Shaping a nanobody against a Tautonia histidine kinase domain

A single histidine stands among the charged, polar and hydrophobic side chains of this helical site. It belongs to the target, a Tautonia protein containing a signal transduction histidine kinase dimerisation/phosphoacceptor domain. All structures and outcomes here are computed, not measured.

Target: MTGPNHVREMVHDLRNRLTAIASAAIAIRKSNFDPELSEEMVEIIRNTIDRATETLNGLSQEYPGEER

Starting nanobody: QVQLQESGGGLVQAGGSLRLSCAASGTTYLIVATGWYRQAPGKERELVAGINTFGNPDYADSVKSRFTISRDNAKNTVYLQMNSLKPEDTAVYYCAADFLSRNLRRYWGQGTQVTVSS

The two are predicted to dock like this:
Amino acid sequence: MTGPNHVREMVHDLRNRLTAIASAAIAIRKSNFDPELSEEMVEIIRNTIDRATETLNGLSQEYPGEER
Amino acid sequence: QVQLQESGGGLVQAGGSLRLSCAASGTTYLIVATGWYRQAPGKERELVAGINTFGNPDYADSVKSRFTISRDNAKNTVYLQMNSLKPEDTAVYYCAADFLSRNLRRYWGQGTQVTVSS
């Protein structure tokens, strides 16, 4: 299941996760660092990074770099 | 309960235009991105265009310069303006939105048919 559409969709998904991380950080600041909201947003940030890392690891397996 | 409603599909002659709409309701969660996908019979679904909450669009090469994605924050609606339509654009078009949540939940609309006759 590889091809230009597969890569485009993976990149789209990664960009959406980066947007989610930025949005969560903005929410923390806008709440004036409310403890309950901040804890929820940090969990979202961590989970989102984990999912993005899984996607990147999958790309590394499908498109291993050449080291010469 | 989150609902995405597509509208604006239909029959059009080649060279014509359609504007699809994707209206979101039933949530207070932030939408971080919305995408339009399409699936023709016997083919894999493909991402056609996307736009994030910051207004940055992205397009498949096959639709660049012909399709424009945009967002109306006041109406919580994302649009896909489709110009210079070709028979190859015939498909069911789906919108999908990613919501800010622990697992970045994605919700899908039910789809709208676009048919381009030659």
């Amino acid at each position: 299941m590889t091809g230009p559409n597969h890569v485009r969709e993976m990149v789209h998904d990664l960009r959406n996760r980066l947007t989610a991380i930025a949005s969560a950080a903005i929410a923390i600041r806008k709440s004036n660092f409310d403890p309950e909201l901040s804890e929820e947003m940090v969990e979202i940030i961590r989970n989102t990074i984990d999912r993005a890392t899984e996607t990147l690891n999958g790309l590394s397996q499908e498109y291993p770099g050449e080291e010469r | 309960q989150v609902q995405l409603q597509e509208s604006g599909g239909g029959l059009v002659q080649a060279g014509g235009s359609l504007r699809l709409s994707c209206a979101a309701s039933g949530t207070t969660y932030l939408i971080v991105a919305t995408g339009w996908y399409r699936q023709a019979p016997g083919k894999e679904r493909e991402l056609v265009a996307g736009i994030n909450t910051f207004g940055n669009p992205d397009y498949a090469d096959s639709v660049k310069s012909r399709f424009t994605i945009s967002r109306d924050n006041a109406k919580n609606t994302v649009y896909l303006q489709m110009n210079s339509l070709k028979p190859e654009d015939t498909a069911v078009y789906y919108c999908a939105a990613d919501f800010l949540s622990r697992n970045l939940r994605r919700y899908w609309g039910q789809g709208t048919q676009v048919t381009v006759s030659s």

Numbering runs sequentially along each chain, without an antibody scheme. Mutations are always in the binder, and each variant is built on and compared with the incumbent, the best design so far.

Does Ala33→Val + Asp58→Leu + Tyr59→Ile disrupt association with the target? In CDR1, Ala33 rests against target Asn16. In CDR2, Asp58 forms salt bridges with target Arg8 and Arg15, and Tyr59's backbone hydrogen-bonds to that Arg8. Yes, predicted association is severely disrupted, and no reliable pose emerges. Losing the acid beside two arginines is a plausible cause, though not isolated.

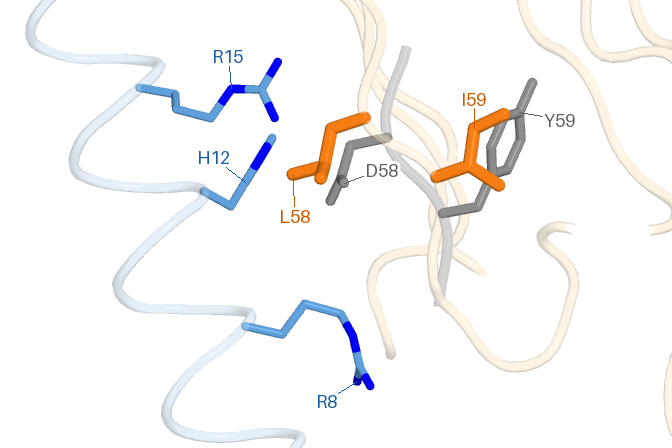
Asp58→Leu and Tyr59→Ile near target Arg8, His12 and Arg15, with old side chains gray, new ones orange and target residues blue. These views use one predicted model apiece and draw its polar contacts as dashes; the text counts only contacts that most of the models share.

Does Gly50→Pro + Asp58→Asn + Arg106→Ile gain or lose affinity? Gly50 in CDR2 grazes target His12, Asp58 pairs with the arginines, and Arg106 in CDR3 pairs with target Asp13. It loses a great deal of predicted affinity and has no convincing pose. Two charged partners vanish together, and proline may also strain the backbone.

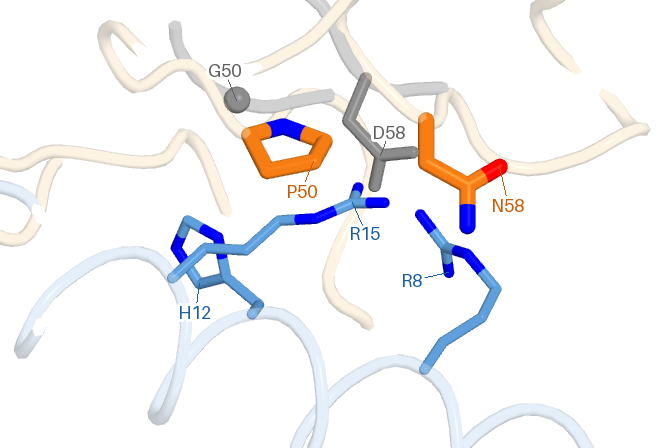
Asp58→Asn and Gly50→Pro near target Arg8, His12 and Arg15.

What happens to binding with Thr53→Asn + Asn56→Arg? In CDR2, Thr53 brushes target Thr19 and Ser23, while Asn56 makes no lasting contact. Predicted binding is roughly unchanged, so the incumbent stays. Asn53 hydrogen-bonds to target Ser23 without evident benefit, and Arg56 finds no steady partner.

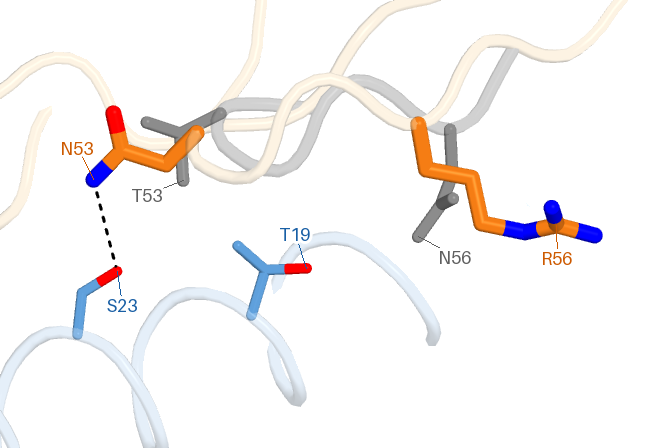
Thr53→Asn and Asn56→Arg with target Thr19 and Ser23.

What does Tyr59→Leu + Leu104→Gly do to the strength of the complex? Tyr59 holds target Arg8 through its backbone, and Leu104 in CDR3 lies against target Asn16 and Arg17. The pair strengthens the modelled complex and is carried forward. Leu59 has no steady contact and Gly104 only slight ones, but binder Arg102 now reaches target Glu43, and the backbones of Arg102 and Asn103 hydrogen-bond to target Arg51. Glycine may let CDR3 settle more closely.

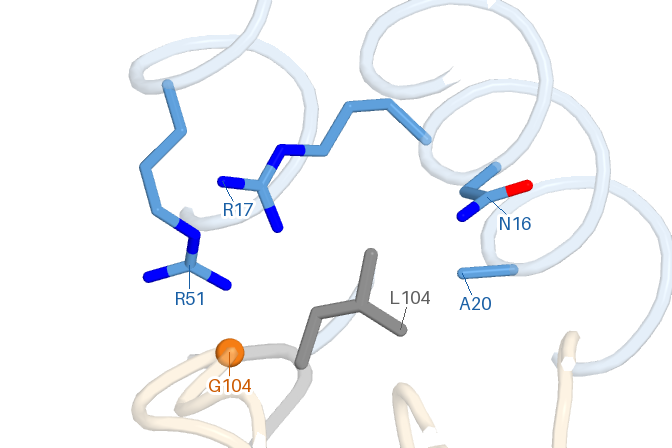
Leu104→Gly near target Asn16, Arg17, Ala20 and Arg51.

Does Gly50→Glu + Asp58→Trp + Ser101→Asn sacrifice binding strength? Gly50 skims target His12, Asp58 pairs with target Arg15, and Ser101 in CDR3 lightly touches target Ile44 and Arg51. Yes, much predicted strength is sacrificed, leaving no dependable pose. Removing Asp58's charge is again a suspect, as is crowding at position 50.

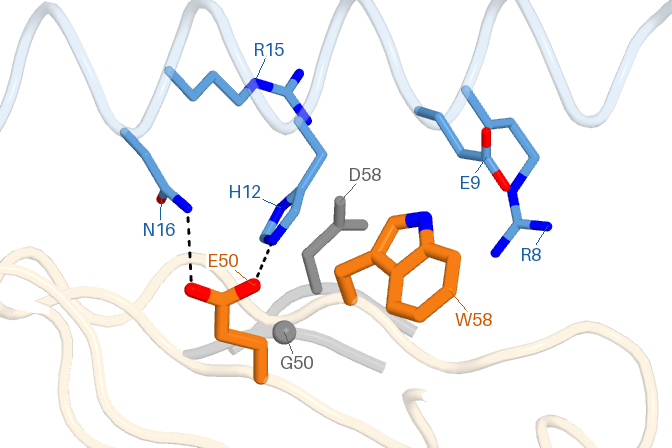
Asp58→Trp and Gly50→Glu near target Arg8, Glu9, His12, Arg15 and Asn16.

Might Thr53→Asn + Phe99→Val + Asn103→Asp make this a weaker binder? Thr53 brushes target Thr19 and Ser23, Phe99 in CDR3 has no stable contact, and Asn103's backbone binds target Arg51. It is predicted to be stronger, in fact, and becomes the incumbent. Asn53 bonds to target Ser23, Asp103 keeps the backbone bond, and binder Arg102 gains a salt bridge to target Glu40. An acid may suit the neighborhood of Arg51, but no single mutation can be credited.

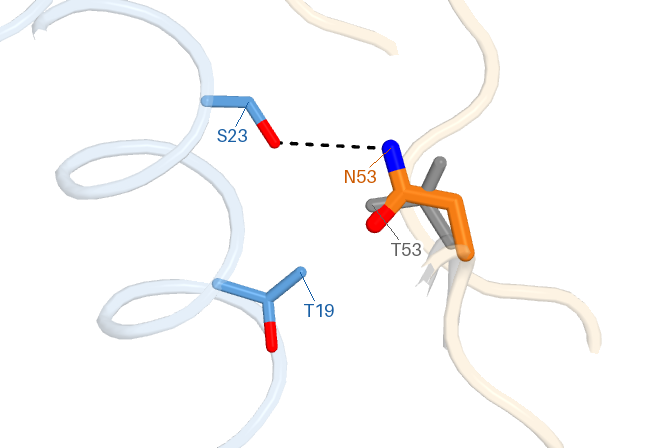
Thr53→Asn beside target Thr19 and Ser23.

Does Leu30→Ile + Asn52→Asp + Gly104→Phe disrupt association? Leu30 in CDR1 grazes target Ser23, Asn52 in CDR2 hydrogen-bonds and packs against target Thr19, and Gly104 skims target Arg51. Yes, predicted association is disrupted. Ile30 loses contact and Asp52 hardly reaches Thr19. Phe104 lies against target Asn16, Arg17 and Ala20, but binder Arg102 loses target Glu40, Glu43 and Arg51, suggesting that bulk displaces the loop.

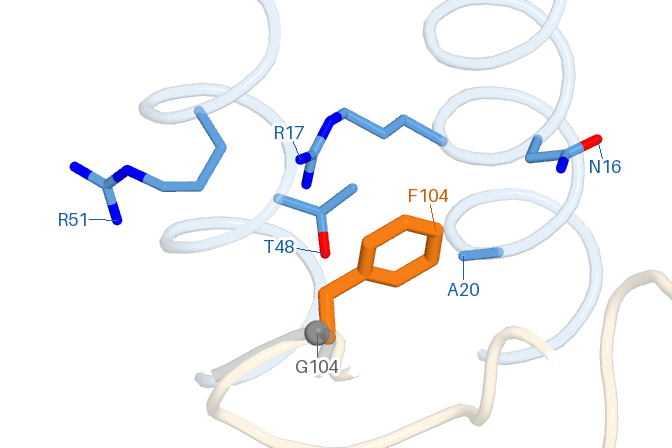
Gly104→Phe near target Asn16, Arg17, Ala20, Thr48 and Arg51.

Does Arg106→Asn, replacing the partner of target Asp13, gain or lose affinity? It loses predicted affinity. Asn106 makes no steady contact, and binder Asp103 lets go of target Arg51. New contacts from binder Leu47 and Asp58 to target Arg8 apparently cannot replace the salt bridge.

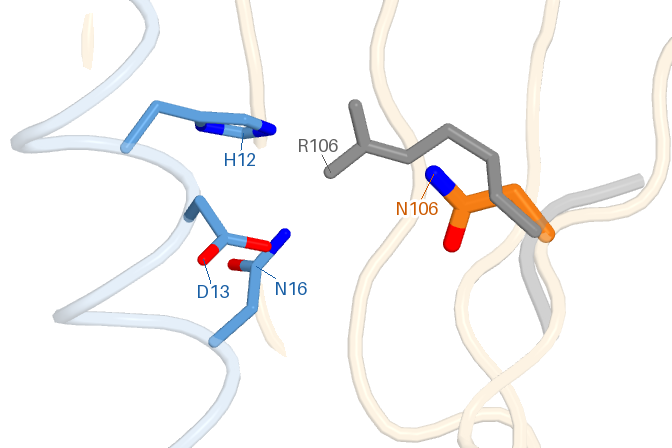
Arg106→Asn near target His12, Asp13 and Asn16.

What happens if Arg106→Ile puts a hydrophobic side chain in place of that same partner of Asp13? Predicted binding gets weaker. Ile106 finds no partner, and although the Arg8 contacts appear again and binder Asp98 pairs with target Arg17, the missing positive charge seems to matter more.

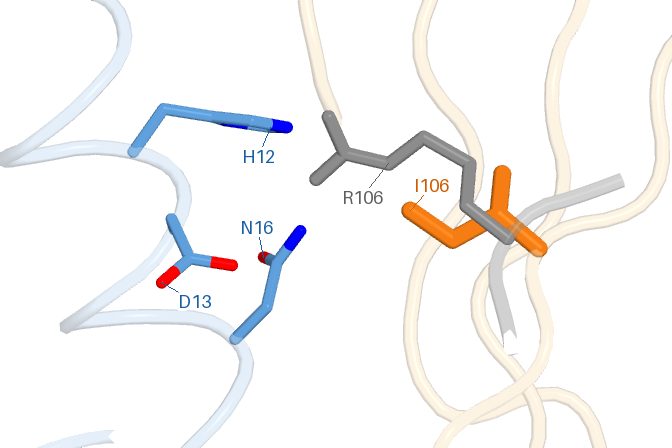
Arg106→Ile near target His12, Asp13 and Asn16.

What does Arg102→Asp + Asp103→Gly do to the complex? Arg102 lies along target Glu40 and Glu43, pairing with the former, while its backbone binds target Asn47 and Arg51. Asp103's backbone also binds that arginine. The mutations greatly weaken the modelled complex. Both new residues make only glancing contacts, and binder Leu100 leaves target Ser23. An acid near two glutamates is probably repelled.

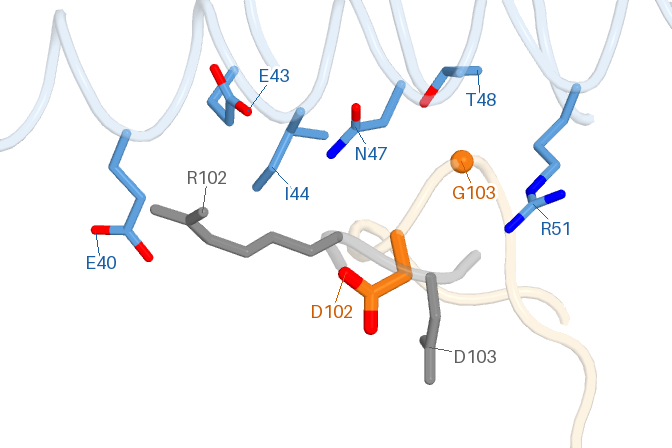
Arg102→Asp and Asp103→Gly near target Glu40, Glu43, Ile44, Asn47 and Arg51.

Does Asn53→Ser + Leu100→Asp sacrifice binding strength? Asn53 bonds to target Ser23, and Leu100 in CDR3 nestles among target Ala20, Ser23, Ala24 and Ile44. Yes, predicted strength falls sharply. Ser53 loses the bond. Asp100 keeps Ala20 and hydrogen-bonds to Ala24's backbone but gives up Ile44, and burying a charge in this largely hydrophobic patch is likely costly.

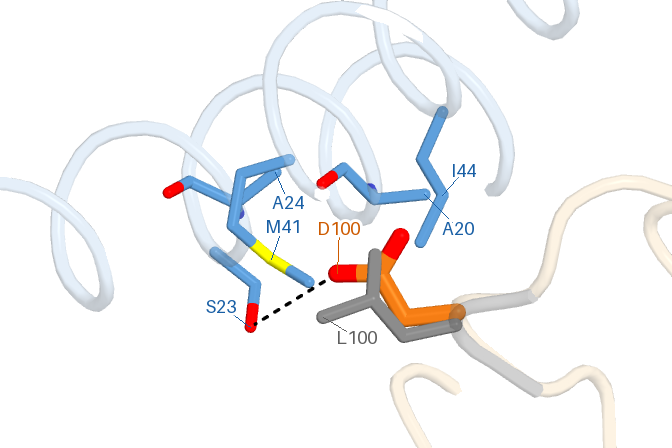
Leu100→Asp among target Ala20, Ser23, Ala24, Met41 and Ile44.

Might Ser101→Val + Gly104→Leu make a weaker binder? Both old residues lightly touch target Arg51, and Ser101 also brushes target Ile44. Yes, a far weaker one is predicted. Val101 only grazes Ile44, while Leu104 presses against target Asn16, Arg17 and Ala20. Binder Leu100 and Arg102 shed contacts, and binder Asp98 approaches the like-charged target Asp13. Bulk at 104 again seems to shift CDR3.

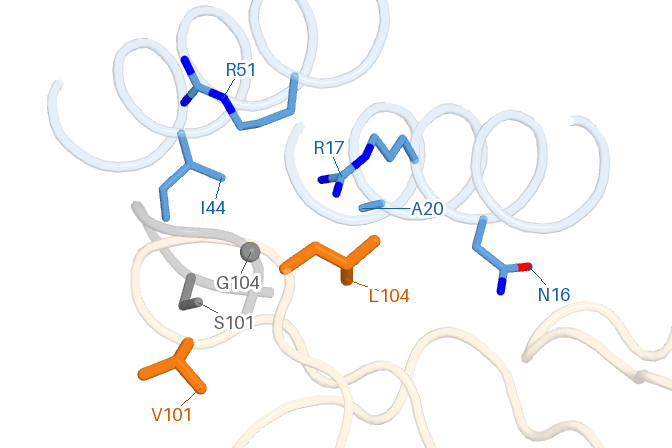
Gly104→Leu and Ser101→Val near target Asn16, Arg17, Ala20, Ile44 and Arg51.

Does Arg106→His, at the salt bridge to target Asp13, disrupt association? Yes, predicted association is badly disrupted. Histidine, shorter and mostly uncharged, makes no lasting contact, though binder Leu47 and Asp58 again engage target Arg8. The contacts do not explain why it fares worse than asparagine or isoleucine.

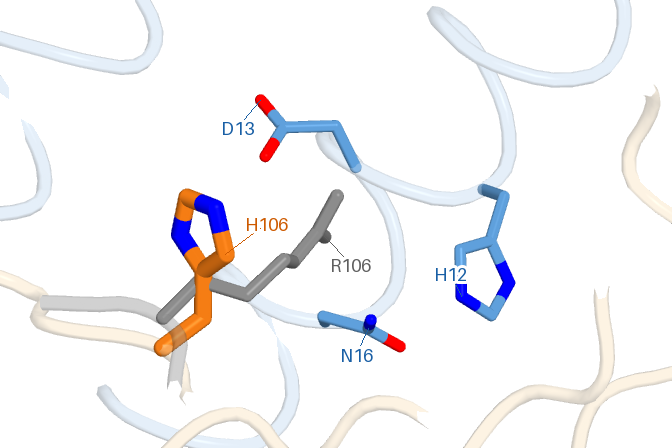
Arg106→His near target His12, Asp13 and Asn16.

Does Gly50→Asp + Arg102→Glu + Gly104→Asn gain or lose affinity? The glycines skim target His12 and Arg51 respectively, and Arg102 engages target Glu40, Glu43, Asn47 and Arg51. It loses much predicted affinity. Asp50 hydrogen-bonds to target His12 and Asn16, and Asn104 to target Arg51, but Glu102 keeps only its backbone bond to Arg51. The charge reversal plausibly outweighs the added hydrogen bonds.

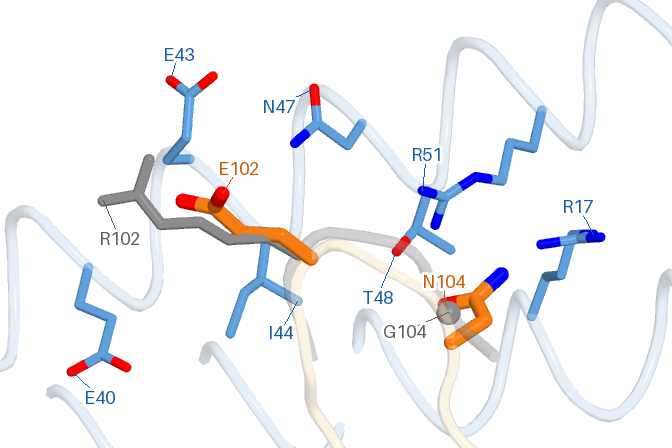
Arg102→Glu and Gly104→Asn near target Arg17, Glu40, Glu43 and Arg51.

What happens to binding with Leu30→Gly, where the leucine just brushes target Ser23? Predicted binding improves, and this becomes the incumbent. Gly30 has no steady contact, but neighboring Tyr29 now packs against target Leu37, Glu40 and Met41, even as binder Asp58 loses target Arg15. A more flexible CDR1 probably lets the ring reach this patch.

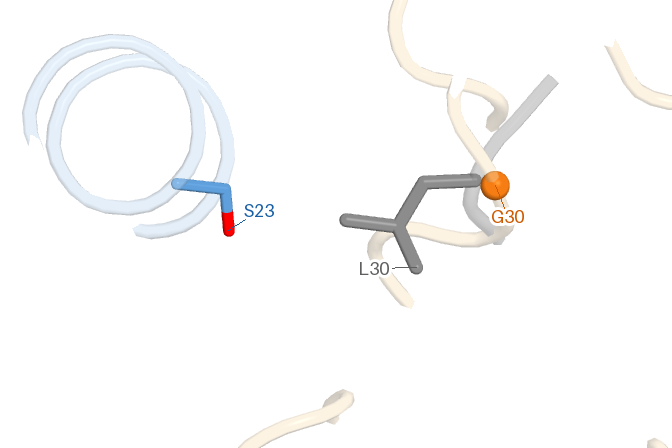
Leu30→Gly near target Ser23.

What does Leu100→Val do to the complex? Leu100 contacts target Ala20, Ser23, Ala24 and Ile44. The mutation weakens the modelled complex. Valine retains only Ile44, which binder Tyr29 now also touches, while binder Asn52 loses target Thr19 and binder Leu59 loses a regained backbone bond to target Arg8. Valine seems too short to fill the patch.

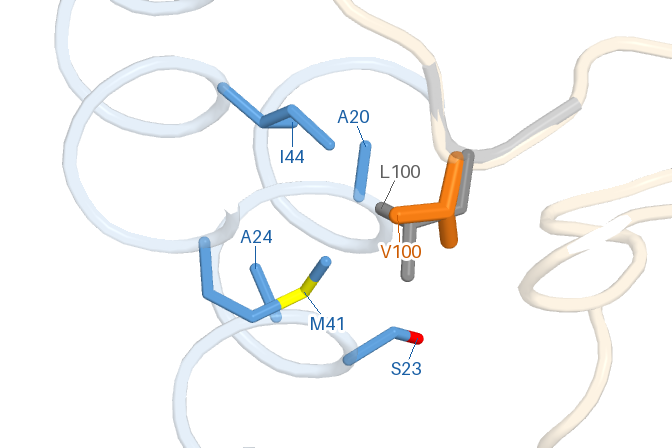
Leu100→Val among target Ala20, Ser23, Ala24, Met41 and Ile44.

The best design carries Leu30→Gly + Thr53→Asn + Tyr59→Leu + Phe99→Val + Asn103→Asp + Leu104→Gly. It is predicted to bind far better than the start, with a confidently modelled interface.

Final nanobody: QVQLQESGGGLVQAGGSLRLSCAASGTTYGIVATGWYRQAPGKERELVAGINNFGNPDLADSVKSRFTISRDNAKNTVYLQMNSLKPEDTAVYYCAADVLSRDGRRYWGQGTQVTVSS

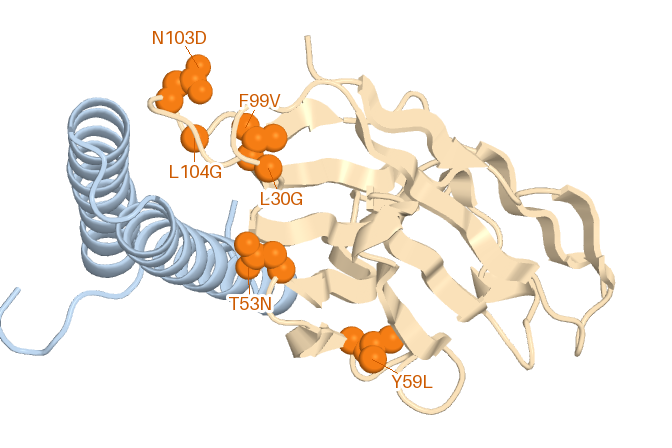
The whole final complex, with the target pale blue, the binder pale orange and side chains that differ from the start as orange spheres.

The predictions favor complementary charges around a hydrophobic center: binder Arg106 for target Asp13, Arg102 for target Glu40 and Glu43, and Leu100 for target Ala20, Ala24 and Ile44. Single mutations support the choices at 100 and 106. The evidence for Arg102, and for Asp58 facing target Arg8, comes from combinations.

The favored design also keeps binder Asn52 and Phe54 against target Thr19, and framework Leu47 against target Arg8, Glu9 and His12. Glycine at 30, and probably at 104, appears to help neighbors reach the target. The predictions argue against acids at 100 or 102, a shorter side chain at 100, bulk at 104 and loss of charge at 58 or 106, even when new contacts appear in exchange.